Fitting a nanobody to a probable 2-phosphosulfolactate phosphatase

This site on a probable 2-phosphosulfolactate phosphatase poses a problem of mixed chemistry. Its loops and helices set leucine, proline and alanine beside polar side chains and exposed backbone, so a nanobody must cover nonpolar surface without stranding groups that need hydrogen bonds. Every structure and every effect on binding described here is predicted by computation rather than measured.

Target sequence: MSDPLSGRKPATVDVVFAPDLVPFADLTEKVVVAIDILRATSTITTALANGAASVTPVLTPAEAFSAAKRQANTLCCGERKGRKVDGFSLGNSPREFTPENIANKHLVTTTTNGTRTIRACLAAKHLLLGSFLNRLAVVKFIQDAKSDVVFVCAGRVGQFCTEDSVFAGACLSFLSSWQLSDAAKTALLLYQHHQADLLTMLKQCDHGRYLVSIDLAEDLDFCAQVDLYPIVPQMIDGRIRQKTIDT

Starting nanobody: QVQLVESGGGLVQAGDSLRLSCAASGRTSRILAMGWFRQALGKEREFVAVISRSVGITYYTDSVKGRFTISRDNAKNTVYLQMNSLKPEDTAVYYCARSLYANIERFLKPDGYQYWGQGTQVTVSS

Modelled complex:
């Protein structure tokens, strides 16, 4: 059963299915991928791919208004109950974040689950944002880093959600040389079940159905696109930016 | 503003190789993708290859896959196009370009790019 190379300790991959489980995970010195497919990490990825200068996640609308007052060229964005916060420039539909609306602007965003989840992962060595839109870019970063990885799902109302775990599984399908935890193996199986039709999976999951009920069904089509954006949003010092060039 | 300077074009025989370079200067921090286009006499400018700045993911037009390789050196703000097994139909003016966006649907068309070089002629004789 032994191969000379099999004695080396492979890098590990874990999946945290909901944000309340984050305190039980060790994020230090690891690559962490924060996930909120519907919609926060999909929307932030879209904004950066379309030329936003940065995205700052905050926990409340009041914090967003305060931050925007202190910084020129800054827009407040985000949602409560799926809809744009009164007084904000943009909501949380990725379709709103066009170059015309956001190029070269700083964005301050607050969402129900996603911004809290991102901020819970600050112990990470590298804190990345993942979505189907940038899946291959996230995978390439992980493969180049050759490091332990934790996928952290925002979930829905503190609970498991299908779409976040399916995304983690999609990444895991490229990481055959990593040692997968039981949670990672579970996410991979869930992805294998849904891989032929991600849009149907989004339409059937609890939050997808809610978004349809409030006339945001087109966001599901948008978030189901795979590898549209070859970028890796990274959280550094409270701001999310496209990872800058290697020197 | 961003300024682009191509080099490395010339006249070669079919089967030969050339390496094009494109150096960028100016405000390059917002550039997210770097590409090459070409324009043969009497034809529209067409997509050849693109590389994402951050992670180096590449896309190629079908007619050059396996023969051309795009690469980048972010420290030098330079992008390269290695062109192997050149054919007469590769004859064109080659333009480098930079995009402020990272969207594969925009990469295939010239209007997805905000900055352009002056072009360098590549001529491949039989």
């Amino acid at each position: 059963m032994s191969d000379p190379l099999s004695g080396r300790k492979p890098a590990t991959v874990d999946v945290v299915f909901a944000p309340d489980l984050v305190p039980f995970a060790d994020l230090t010195e690891k690559v962490v991928v924060a996930i909120d497919i519907l919609r926060a990490t999909s929307t932030i990825t879209t904004a950066l791919a379309n030329g936003a200068a940065s995205v700052t996640p905050v926990l409340t609308p009041a914090e967003a208004f305060s931050a925007a007052k202190r910084q020129a060229n800054t827009l407040c964005c985000g949602e409560r109950k799926g809809r744009k916060v009164d007084g904000f420039s943009l909501g949380n539909s990725p379709r709103e974040f066009t170059p015309e609306n956001i190029a070269n602007k700083h964005l301050v965003t607050t969402t129900t689950n996603g911004t809290r989840t991102i901020r819970a992962c600050l112990a990470a060595k590298h804190l990345l944002l993942g979505s189907f839109l940038n899946r291959l870019a996230v995978v390439k970063f992980i493969q180049d880093a050759k490091s332990d990885v934790v996928f952290v799902c925002a979930g829905r109302v503190g609970q498991f959600c299908t779409e976040d775990s399916v995304f983690a599984g999609a990444c895991l399908s490229f990481l055959s040389s990593w040692q997968l935890s039981d949670a990672a193996k579970t996410a991979l199986l869930l992805y294998q079940h849904h891989q032929a039709d991600l849009l149907t999976m989004l339409k059937q999951c609890d939050h997808g159905r809610y978004l349809v009920s409030i006339d945001l069904a087109e966001d599901l089509d948008f978030c189901a696109q795979v590898d549209l954006y070859p970028i890796v949003p990274q959280m550094i010092d409270g701001r999310i930016r496209q990872k800058t060039i290697d020197t | 503003q961003v300024q682009l300077v191509e080099s490395g074009g010339g006249l070669v025989q079919a089967g030969d190789s050339l390496r094009l370079s494109c150096a960028a200067s100016g405000r390059t921090s917002r550039i997210l993708a770097m590409g090459w286009f070409r324009q043969a006499l009497g034809k529209e400018r067409e997509f050849v290859a693109v590389i994402s700045r951050s992670v180096g993911i590449t896309y190629y037009t079908d007619s050059v896959k396996g023969r051309f390789t795009i690469s980048r050196d972010n420290a030098k703000n330079t992008v390269y196009l290695q062109m192997n097994s050149l054919k007469p139909e590769d004859t064109a003016v080659y333009y480098c370009a930079r995009s402020l966006y990272a969207n594969i649907e925009r990469f295939l068309k010239p209007d997805g790019y905000q900055y352009w070089g002056q072009g360098t002629q590549v001529t491949v004789s039989s």

Numbering is sequential along each chain, without an antibody scheme. Each round is compared with the reference, the best design so far.

The first round puts proline in place of the binder's Ala102, in CDR3, and is predicted to be strongly deleterious. Alanine pairs backbone to backbone with the target's Ala49 and rests against Ala49 and Pro230. The variant has no reliable pose, plausibly because proline lacks an amide hydrogen and constrains the loop.

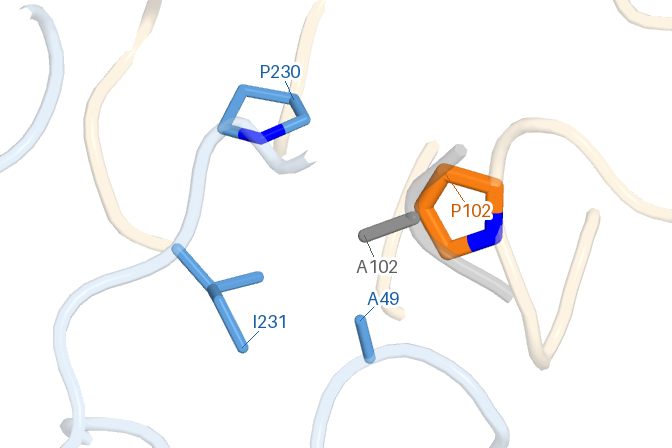
Proline in place of Ala102, overlaid on the earlier pose near Ala49 and Pro230, with the old side chain gray, the new one orange and target residues blue. Here and below, any dashes link polar atoms that lie close in one sampled model; the text follows the consensus of the predictions, so the two can differ.

With valine in place of Tyr101, next door, the design is predicted to bind better and becomes the reference. Both side chains lie against the target's Asn50 and Pro99, so an aliphatic group may simply fit there more easily than a ring. The gain comes although the binder's Arg30 loses its hydrogen bond to target Asn104, and Ala102 its packing on Ala49.

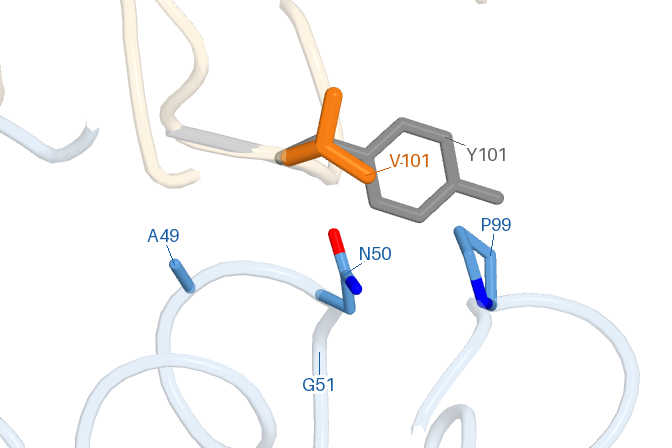
Valine in place of Tyr101, beside target Asn50 and Pro99.

Next come tyrosine in place of Ser52 in CDR2 and, in CDR3, valine in place of Ile104, lysine in place of Glu105 and arginine in place of Leu108. The modelled interaction gets stronger, and all are carried forward. Tyr52 still touches the target's Pro230 but gives up serine's hydrogen bond to its backbone. Val104 keeps isoleucine's backbone pairing with target Leu228 and its packing on Leu228 and Pro230. Lys105 stays against Leu228 and adds a hydrogen bond to target Gln225, while position 108 makes no lasting contact either way. Elsewhere, Arg30 regains its bond and the binder's Ser54 bonds to the backbone of target Val232. No single mutation can take the credit.

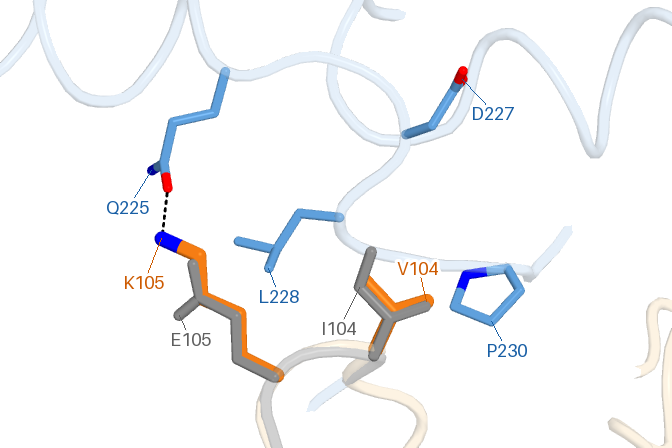
Valine in place of Ile104 and lysine in place of Glu105, near target Gln225, Leu228 and Pro230.

Histidine in place of Arg27, serine in place of Arg53, arginine in place of Ser54 and tyrosine in place of Lys105 together rank far lower. In the reference, Arg27 is free of the target, Arg53 touches its Thr244, Ser54 bonds to its Val232 and Gln242, and Lys105 to its Gln225. No dependable pose remains. Crowding at position 54 is one possible cause, but nothing isolates it.

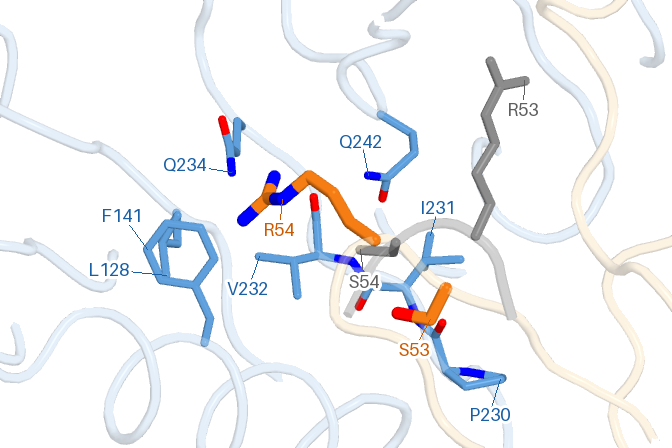
Arginine in place of Ser54 and serine in place of Arg53, overlaid on the earlier pose near target Val232 and Gln242.

Serine in place of Met34, in CDR1, is predicted to be neutral. Neither residue makes steady contact with the target, and methionine stays.

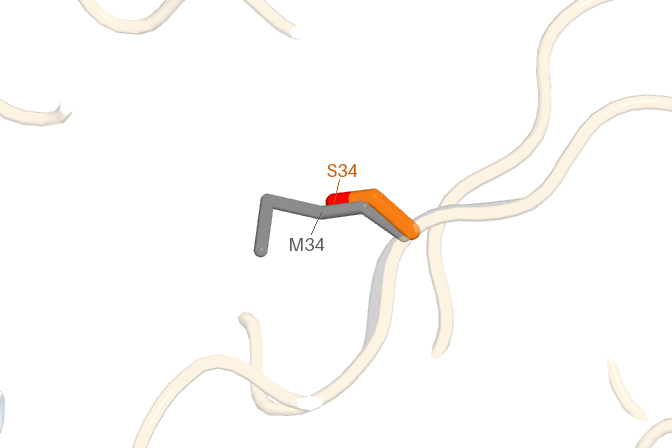
Serine in place of Met34, with no target residue close enough to draw.

Combining threonine in place of Arg27, arginine in place of Tyr52, valine in place of Ala102 and histidine in place of Val104 makes binding much less likely, by the model. Apart from Arg27, all the replaced residues pack against the target's Pro230. Reshaping that cluster may be why no convincing complex forms, though the blame cannot be divided.

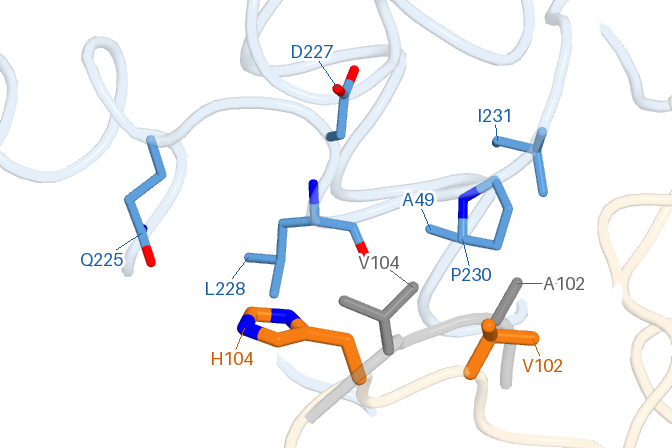
Valine in place of Ala102 and histidine in place of Val104, overlaid on the earlier pose near target Ala49, Leu228 and Pro230.

In CDR3, glutamate in place of Leu100, tyrosine in place of Val101, glutamate in place of Lys109 and aspartate in place of Gln114 are predicted to bind far worse. Leu100 only grazes the target around Asn50, Val101 packs there, and the others lie clear. The starting design docks with Tyr101, so the added negative charge is a likelier suspect for the lost pose.

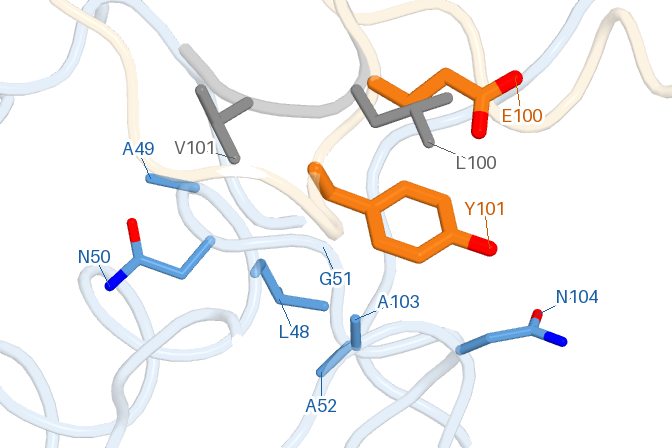
Tyrosine in place of Val101 and glutamate in place of Leu100, overlaid on the earlier pose near target Ala49, Asn50 and Gly51.

Arginine in place of Tyr52, now alone, ranks far lower. The tyrosine rests on the target's Pro230, and with arginine the model finds no trustworthy pose. Since both serine and tyrosine are accommodated, a long, charged side chain seems ill suited to this nonpolar spot.

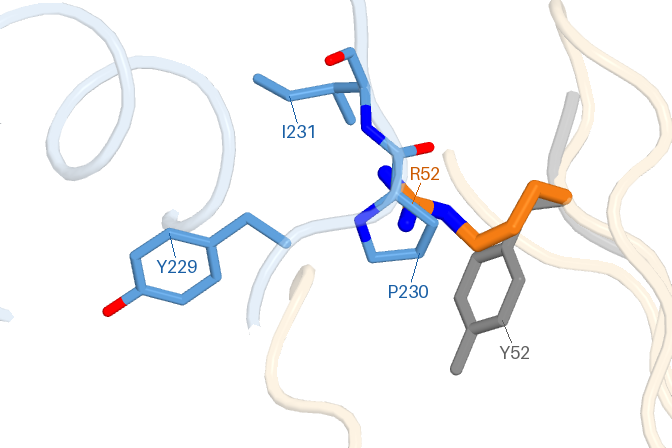
Arginine in place of Tyr52, overlaid on the earlier pose near target Tyr229, Pro230 and Ile231.

Lysine in place of Arg53, in CDR2, leaves the ranking about level. This conservative exchange keeps the contact with the target's Thr244. The binder's Ser54 gains a backbone pairing with target Ile245, to no evident benefit, and the reference stands.

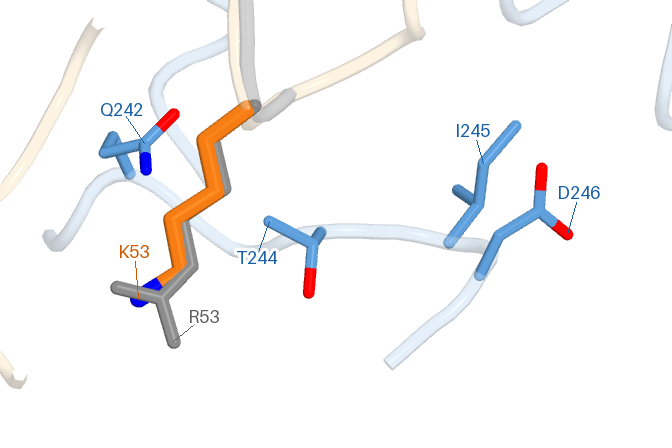
Lysine in place of Arg53, beside target Thr244 and Ile245.

With glycine in place of Leu32, in CDR1, the modelled interaction gets much weaker. Leucine packs against the target's Ala49 and Gln242, and glycine reaches neither. The binder's Arg30 and Ile31 find new contacts, but Ser54 loses its bonds to target Val232 and Gln242, and Val55 leaves target Lys140. Leucine therefore appears to help seat CDR2 as well.

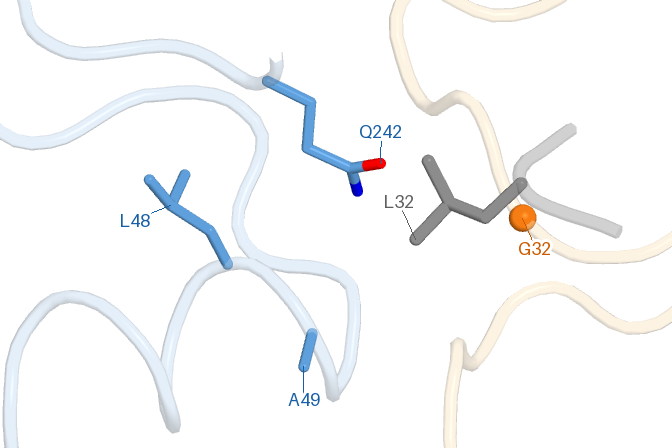
Glycine in place of Leu32, near target Ala49 and Gln242.

Tryptophan in place of Asn103, in CDR3, is predicted to be severely deleterious. Asparagine lies against the target's Leu228 and Tyr229, between the binder's backbone anchors at 102 and 104. An indole is probably too bulky there, and the variant yields no credible complex.

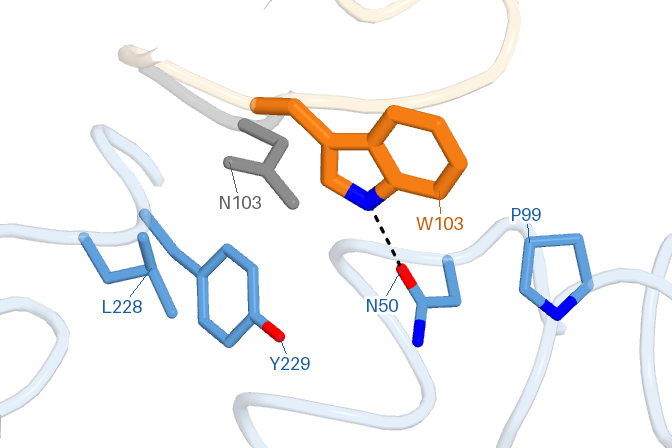
Tryptophan in place of Asn103, near target Leu228 and Tyr229.

With tyrosine in place of Arg30, in CDR1, the design ranks lower. Arginine packs against and hydrogen-bonds to the target's Asn104, which tyrosine merely brushes. A flexible donor seems to reach this amide more easily than a rigid ring.

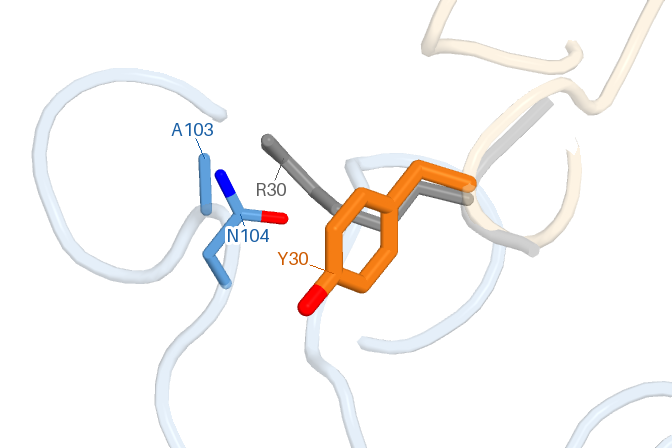
Tyrosine in place of Arg30, beside target Ala103 and Asn104.

Glutamate in place of Arg30, lysine in place of Tyr52, glutamate in place of Ser54 and tyrosine in place of Leu100 are together predicted to bind much worse. They replace the side chains meeting the target's Asn104, Pro230, Val232 and Gln242, plus the marginal Leu100, and no firm pose emerges. Lysine at 52 echoes the earlier arginine, but is not tested separately.

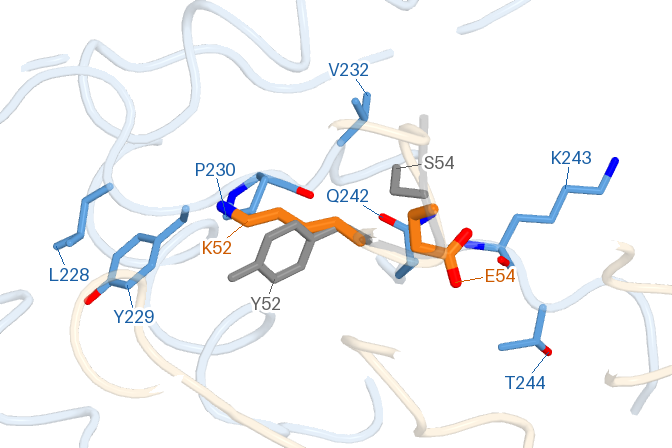
Glutamate in place of Ser54 and lysine in place of Tyr52, overlaid on the earlier pose near target Pro230, Val232 and Gln242.

Asparagine in place of Phe107, in CDR3, is predicted to be beneficial and gives a new reference. Phenylalanine has been off the target's Pro230 since round three, and asparagine makes no steady contact either. The binder's Arg106 now packs on target Pro99 and Ser54 on target Ile231, while Ala102 leaves Pro230 and the bonds to target Gln242 and Gln225 disappear. The loop may settle differently, but the contacts do not clearly explain the gain.

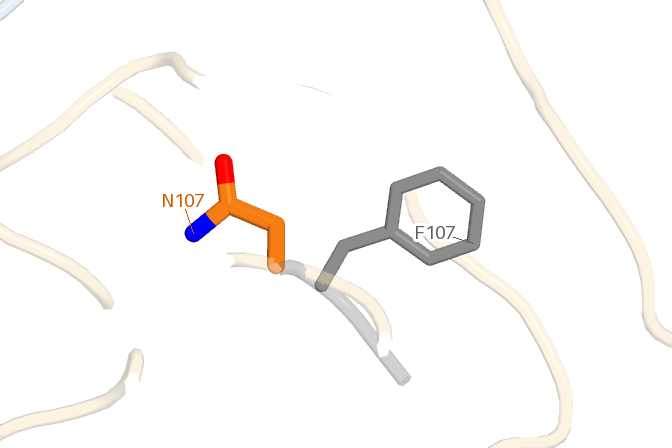
Asparagine in place of Phe107, with no target residue near enough to draw.

Leucine in place of Val101 ranks about the same, so valine stays. It covers the same target residues, Asn50 and Pro99, although Arg106 slips off Pro99. Either aliphatic side chain seems to serve.

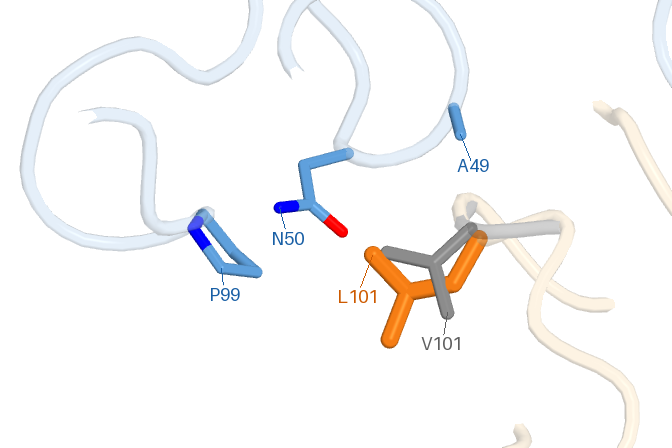
Leucine in place of Val101, beside target Asn50 and Pro99.

The best design is thus the one from round fourteen, carrying Tyr52, Val101, Val104, Lys105, Asn107 and Arg108. It ranks far above the start, and its modelled interface is confident.

Final nanobody: QVQLVESGGGLVQAGDSLRLSCAASGRTSRILAMGWFRQALGKEREFVAVIYRSVGITYYTDSVKGRFTISRDNAKNTVYLQMNSLKPEDTAVYYCARSLVANVKRNRKPDGYQYWGQGTQVTVSS

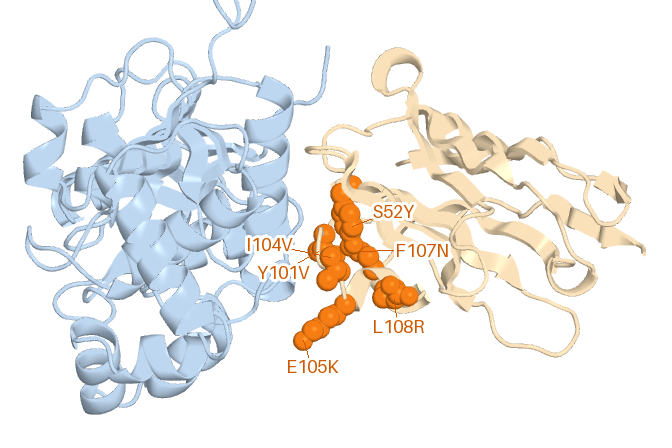
The final complex, with the target pale blue, the binder pale orange and side chains that differ from the start as orange spheres.

The predictions favor a CDR3 that pairs its backbone with the target's Ala49 and Leu228 through Ala102 and Val104, with a compact Asn103 between them and valine or leucine at 101 against target Asn50 and Pro99. The target's Pro230 is best covered by uncharged side chains, here the binder's Tyr52, Ile57 and Val104, while Val55 and Ile57 meet the helix around target Ala137. The model also favors leucine at binder position 32, a flexible donor at 30 for target Asn104, and asparagine over phenylalanine at 107. Ser54 bonds to the backbone of target Val232, though it is never varied alone. The changes to avoid, by these predictions, are proline at 102, tryptophan at 103, arginine at 52, glycine at 32 and, less severely, tyrosine at 30.